# Side-chain replacements in a minibinder against a Thermoplasma DUF302 protein

Target, a DUF302 domain-containing protein from Thermoplasma: MEEYVDIVSRYTFDETVSALDRIIRDRNLIRFAVFDHRMNAENIGLQMNNCIVFVFGNPAIGTIMMQRDPSLGIELPSKILIYELDHKTHVRFRPLSWKFDDTAATEAMNKLNSVVEAIARECAGMK

Starting minibinder, 81 residues: MDPESKALAQYLYDKNYAAYYLLGRTMSALKRLRKEKGRPLTEEEVREAFEEAFKRIAPMADISKEEQEIILYILKKLFMQ

Structure prediction before any mutation:
């Protein structure tokens, strides 16, 4: 069973979004896409709670893993979700859980998971 | 949105997402205000909405003066007409 990490942010939604963008940039990661679900809904006349996904990563790390198993292409690049529920801002991601035959790919996965968790905690105001 | 404003918004999206986000949040507020007022907005109304959104976003992001000027240019063009 794959489990999500979900952190309640010490910051507002707007602050958390801005912090995540800055952290991705400061770590020299590539921001591949941002899906602002609330803005997209508003553009067609619908309402919803704040909900935004950042898609980001380092191709060098992802490539190591996908060279072993290209089916991982559906799971990469890394994604962090920021959303509001019950007056709280949440930061959420799913650690990659994948079986590799070799140490290099396994270590790349473990490092990726550690980095994504650190980013999620930092944009949420955690240590 | 006119082609110039689209190009400037894309520039912000590519360069500094926080600036693009600030543009989007301010536009949402101004769309509601314009509907409420039933008229083009004043420069003061546009600047006030911008400053309110900026205070929430700027502490967590570095948004340059140039980026702020681009945002205001787009907003004035869209809401003061």
């Amino acid at each position: 069973m794959e489990e999500y990490v979900d952190i309640v942010s010490r910051y507002t939604f707007d602050e958390t979004v801005s912090a995540l963008d800055r952290i991705i940039r400061d770590r020299n990661l590539i921001r591949f896409a941002v899906f602002d679900h609330r803005m997209n809904a508003e553009n067609i006349g619908l309402q919803m709670n704040n909900c935004i996904v950042f898609v980001f990563g380092n191709p060098a790390i992802g490539t190591i893993m996908m060279q072993r198993d290209p089916s991982l292409g559906i799971e990469l690049p890394s994604k962090i979700l920021i959303y509001e529920l019950d007056h709280k801002t949440h930061v959420r991601f799913r650690p990659l859980s994948w079986k590799f035959d070799d140490t290099a790919a396994t270590e790349a996965m473990n490092k990726l998971n550690s980095v994504v968790e650190a980013i999620a905690r930092e944009c949420a105001g955690m240590k | 949105m006119d082609p110039e404003s689209k190009a400037l918004a894309q520039y912000l999206y590519d360069k500094n997402y926080a600036a693009y986000y600030l543009l989007g949040r301010t536009m949402s507020a101004l769309k509601r205000l314009r509907k409420e007022k039933g008229r083009p907005l004043t420069e003061e109304e546009v600047r006030e909405a911008f400053e309110e959104a900026f205070k929430r976003i700027a502490p967590m992001a570095d948004i340059s003066k140039e980026e702020q000027e681009i945002i205001l240019y787009i907003l004035k063009k869209l809401f003061m007409q």

The target site combined a helix bearing Asp14, Glu15, Ser18, Asp21, Arg22 and Arg25 with a hydrophobic patch formed by Val17 and the strand residues Val34, Ile52 and Phe54. The binder's second helix laid Tyr17 and Tyr21 on this surface, while its third helix and the following loop met the target helix.

All structures and binding effects reported here were computed, and none was measured. Each round was compared with the parent, the best design up to that point.

## Round 1: A18E + R25E

Predicted affinity fell with A18E + R25E. In the parent, the backbone of binder Ala18 hydrogen-bonded to target Asp21, and binder Arg25 formed a salt bridge with target Asp14. The variant could not be placed reliably, but both new glutamates would probably have faced repulsion from these aspartates.

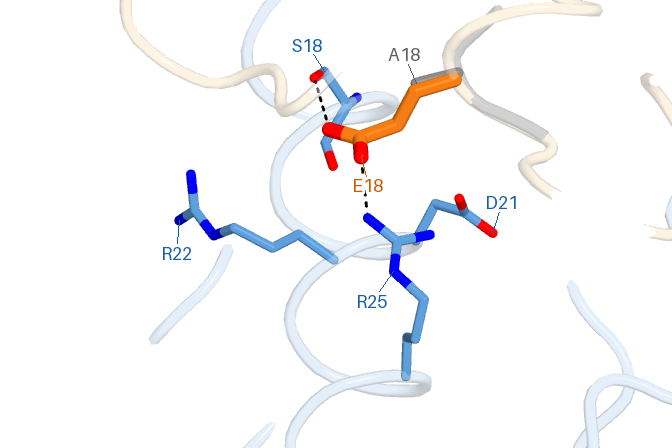
A18E beside target Ser18, Asp21, Arg22 and Arg25, with the old side chain gray, the new one orange and target residues blue. Dashes in these pictures mark polar contacts in a single prediction; only those that persist from model to model count as bonds in the text.

## Round 2: D14Q + K31Y

D14Q + K31Y came out behind in the prediction. Binder Asp14 and Lys31 had only grazed target Arg31 and Asn43, respectively. These marginal contacts did not explain the loss, and the new binding geometry was uncertain.

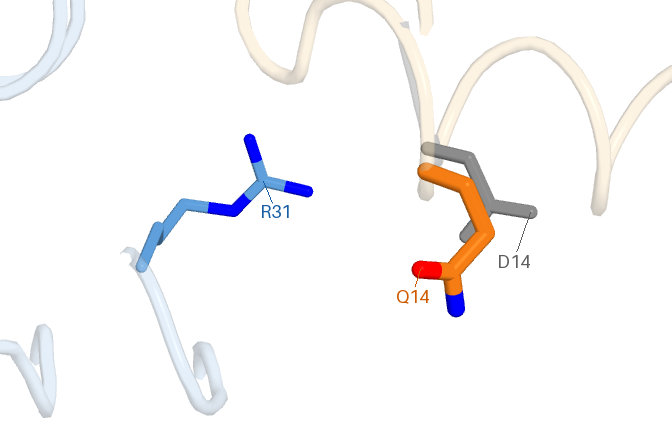
D14Q near target Arg31.

## Round 3: M60R

The predicted effect of M60R was neutral, and the parent was retained. Like methionine, arginine at this loop position lay against target Tyr11, Glu15, Ser18 and Ala19, with a backbone hydrogen bond to Arg22. Elsewhere, binder Ile57 gained a backbone hydrogen bond to target Ser18 while binder Arg25 lost its salt bridge, changes that may have offset each other.

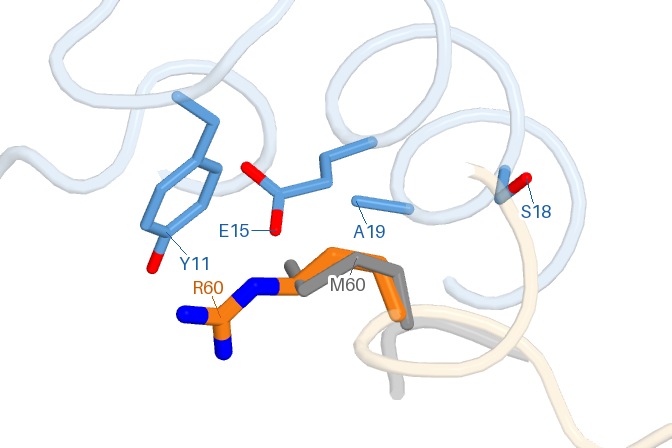
M60R with target Tyr11, Glu15, Ser18 and Ala19.

## Round 4: N16E + Y17E

With N16E + Y17E, predicted affinity fell sharply. Binder Asn16 had hydrogen-bonded to target Arg25, and binder Tyr17 had rested against target Asp21, Arg31, Val34, Ile52 and Phe54. No dependable complex emerged. A carboxylate seemed poorly suited to the ring's largely hydrophobic seat, although neither replacement was tested alone.

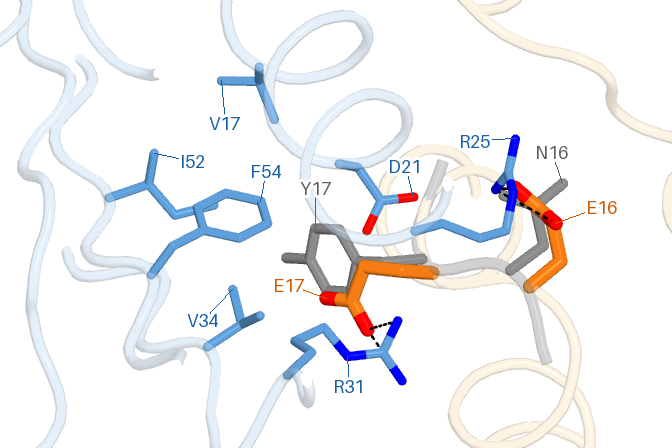
N16E + Y17E with target Asp21, Arg25, Arg31, Val34, Ile52 and Phe54.

## Round 5: R25H + R56Y

R25H + R56Y had a strongly negative predicted effect. Both binder arginines had formed salt bridges with target Asp14. The variant's contacts were unresolved, but a mostly neutral histidine and a tyrosine would probably have left that aspartate without its charged partners.

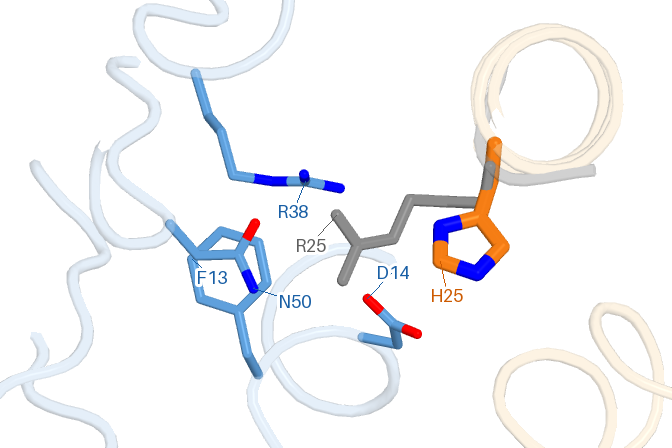
R25H with target Phe13, Asp14, Arg38 and Asn50.

## Round 6: K31Y + M60H

The prediction put K31Y + M60H behind the parent and gave it no clear placement. Binder Lys31 had been peripheral, whereas Met60 had stretched along the target helix, which a shorter, stiffer histidine may have followed less well. K31Y had also featured in the loss in round 2, so either replacement could have been responsible.

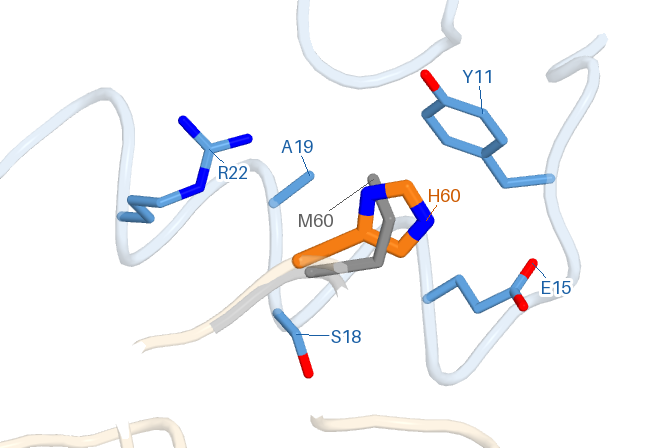
M60H with target Tyr11, Glu15, Ser18, Ala19 and Arg22.

## Round 7: D14E + Y17P

D14E + Y17P came out far behind in the prediction. Binder Asp14 had made little contact, so the likelier cause was removal of the Tyr17 ring from the hydrophobic patch. Proline also lacks a backbone amide hydrogen and may have distorted the second helix, although no trustworthy structure was available to check this.

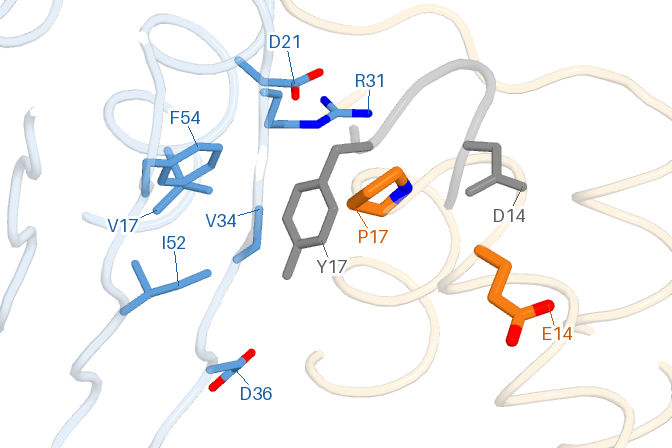
D14E + Y17P with target Asp21, Arg31, Val34, Ile52 and Phe54.

## Round 8: Y21W

Y21W caused a large fall in predicted affinity. Binder Tyr21 had sat against target Asp14 and Val17 and hydrogen-bonded to the aspartate. The variant found no convincing fit, possibly because the indole was too bulky for this space.

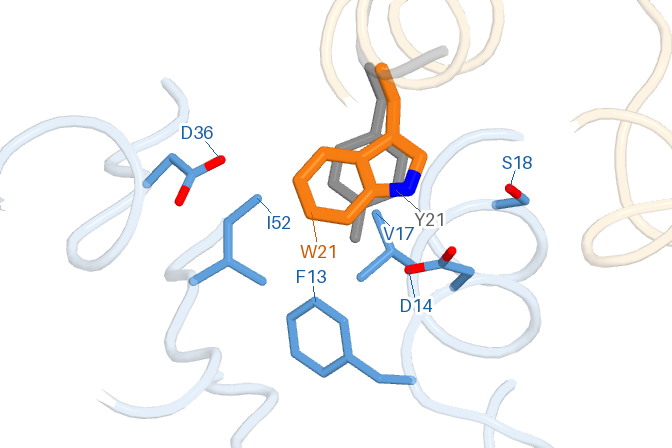
Y21W among target Phe13, Asp14, Val17 and Ile52.

## Round 9: Y21F + M60K

Predicted affinity rose with Y21F + M60K, which became the parent. Binder Phe21 gave up the hydrogen bond to target Asp14 but kept the packing and added target Phe13, while binder Lys60 reproduced methionine's contacts. Binder Arg25 also reached Phe13, and binder Asn16 lost its hydrogen bond. Better nonpolar packing around position 21 was a plausible cause, but the two replacements were not separated.

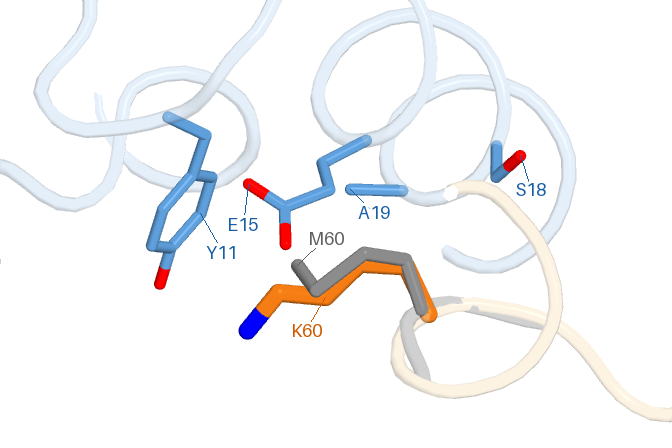
M60K with target Tyr11, Glu15, Ser18 and Ala19.

## Round 10: F21I

The predicted effect of F21I was negative. The binder's phenyl ring had touched target Phe13, Asp14 and Val17, and the isoleucine's contacts could not be established. Together with Y21W, this suggested that the position needed a flat ring of moderate size as well as hydrophobicity.

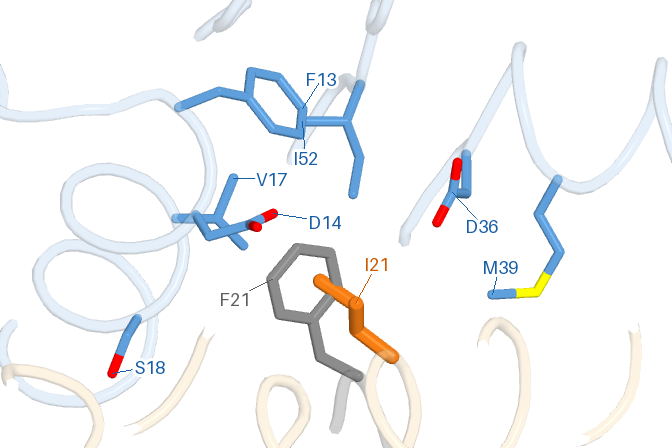
F21I among target Phe13, Asp14, Val17, Met39 and Ile52.

## Round 11: D14E + R56P

D14E + R56P lowered predicted affinity. Binder Glu14, like the aspartate, merely brushed target Arg31. At binder position 56, proline exchanged the salt bridge to target Asp14 for a glancing contact with Glu15, probably the more costly change. Binder Ala18 also lost its hydrogen bond to target Asp21, and it took over from binder Lys60 in packing against target Ser18.

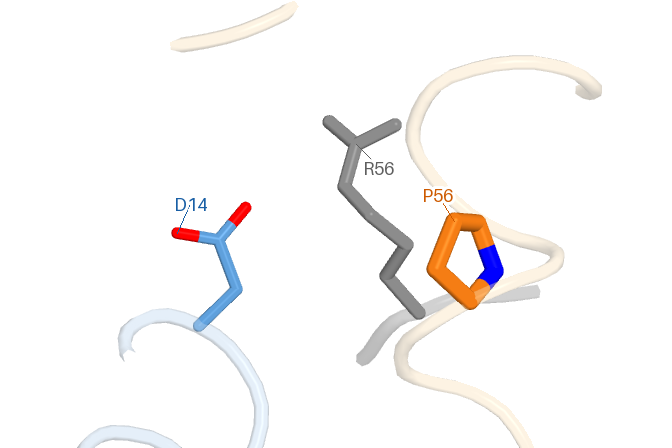
R56P near target Asp14.

## Round 12: R56A

R56A finished behind the parent in the prediction, with no well-defined binding geometry. Alanine suits helices but cannot form a salt bridge with target Asp14. This single replacement therefore suggested that the binder's arginine side chain mattered in itself, apart from any backbone strain caused by proline.

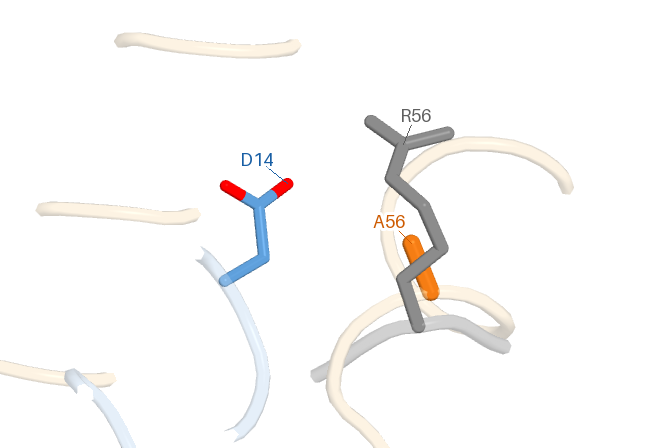
R56A near target Asp14.

## Round 13: I57V + A61T

I57V + A61T came out far ahead in the prediction, and both replacements were carried forward. In the parent, binder Ile57 and Ala61 had only skimmed the target helix. Val57 now packed against target Asp14 and made a backbone hydrogen bond to Ser18. Binder Thr61 and Ala18 settled against that serine as Lys60 left it. The two small, branched side chains may have allowed a closer fit, but their separate contributions remained unknown.

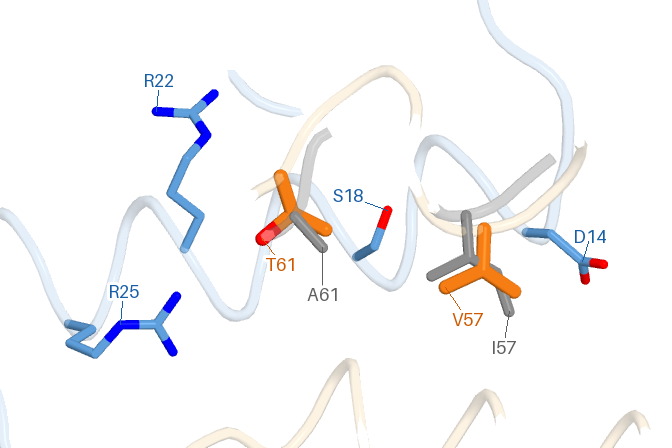
I57V + A61T with target Asp14, Ser18, Arg22 and Arg25.

## Round 14: K60R

K60R had a positive predicted effect and gave the next parent. Binder Arg60 kept the packing against target Tyr11, Glu15 and Ala19, lost the backbone hydrogen bond to Arg22 and formed a salt bridge with Glu15. Binder Asp62 also paired with target Arg22. Arginine had not formed the Glu15 bridge in round 3, so its benefit may have depended on the intervening replacements.

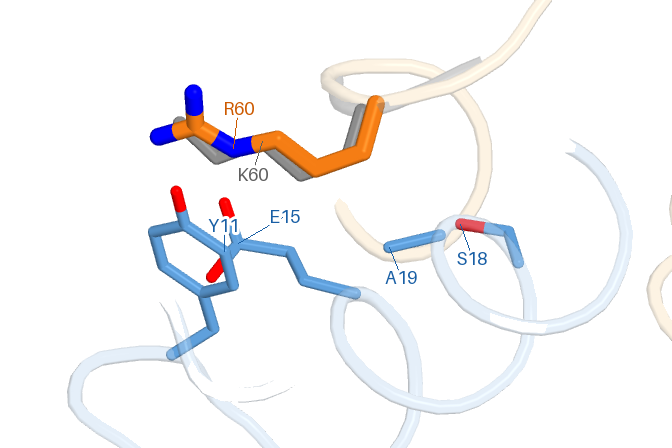
K60R with target Tyr11, Glu15, Ser18 and Ala19.

## Round 15: A18T + R60G

After A18T + R60G, predicted affinity fell steeply. Binder Thr18 added a hydrogen bond to target Asp21, but Gly60 made no lasting contact and binder Val57 no longer packed against target Asp14. Losing the arginine's packing and salt bridge probably dominated, although a cost from threonine could not be excluded.

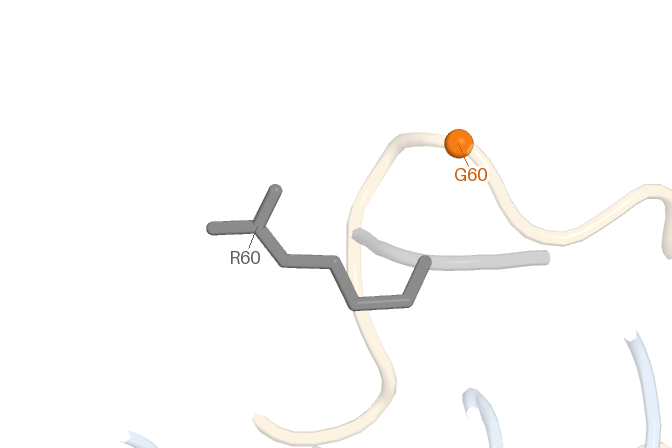
R60G, with the old binder overlaid on the new pose and no target residue near enough to draw.

## Round 16: N16K

For N16K, the predicted effect was strongly negative. Binder Asn16, which in this parent again hydrogen-bonded to target Arg25, gave way to a lysine lying against that arginine. Repulsion between the positive charges was a likely cause. Other contacts shifted in both directions, including loss of the hydrogen bond from binder Ser28 to target Glu42.

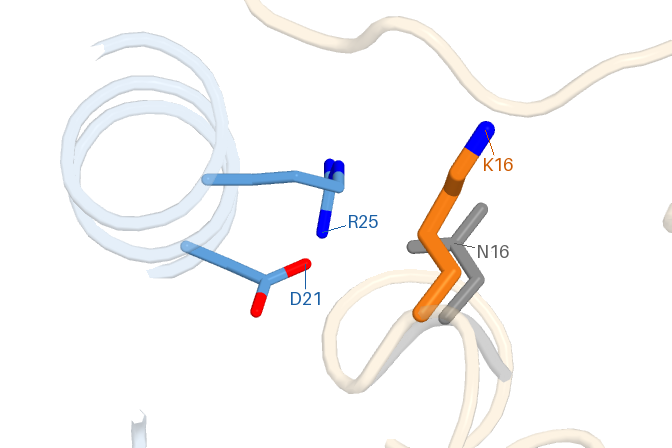
N16K beside target Asp21 and Arg25.

## Round 17: R60W

R60W ended far behind the parent in the prediction. Tryptophan covered target Tyr11, Glu15, Ser18 and Ala19, but offered Glu15 only a hydrogen bond in place of the salt bridge. Binder Asp62 lost its pairing with target Arg22, and binder Val57 its hydrogen bond to target Ser18. Packing apparently could not compensate for these polar losses.

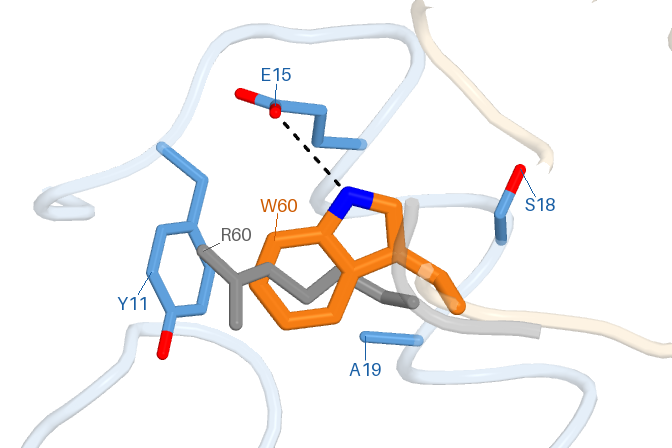
R60W with target Tyr11, Glu15, Ser18 and Ala19.

## Final design: Y21F + I57V + M60R + A61T

The best design was the one from round 14, which came out far ahead of the start in the prediction and had a confidently modelled interface.

Final sequence: MDPESKALAQYLYDKNYAAYFLLGRTMSALKRLRKEKGRPLTEEEVREAFEEAFKRVAPRTDISKEEQEIILYILKKLFMQ

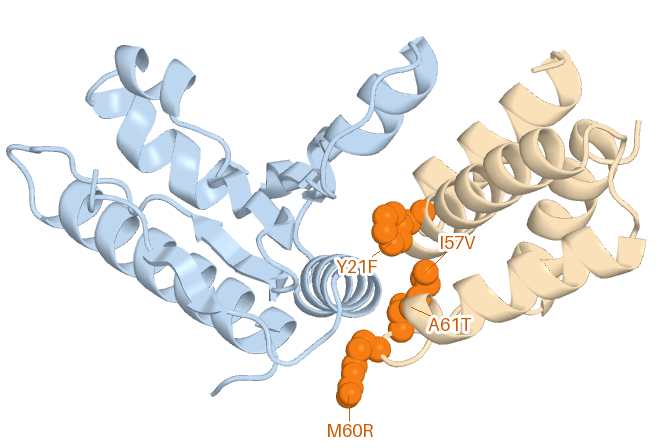
The whole final complex, with the target pale blue, the binder pale orange and side chains differing from the start as orange spheres.

## What the predictions favored

The predictions favored two aromatic binder residues on the target's hydrophobic patch, tyrosine at 17 and phenylalanine at 21, together with arginines at 25 and 56 around target Asp14. Along the target helix, they favored binder Val57 and Thr61 as a pair near target Ser18, Arg60 against target Glu15, and neutral Asn16 opposite target Arg25. Support for binder Tyr17 and Arg25 came only from contacts and paired replacements.

The single replacements to avoid were lysine at binder position 16, tryptophan or isoleucine at 21, alanine at 56 and tryptophan at 60. With less certainty, the predictions for paired replacements also argued against acids facing target Asp14 or Asp21, proline in the contacting helices, and glycine or histidine at binder position 60.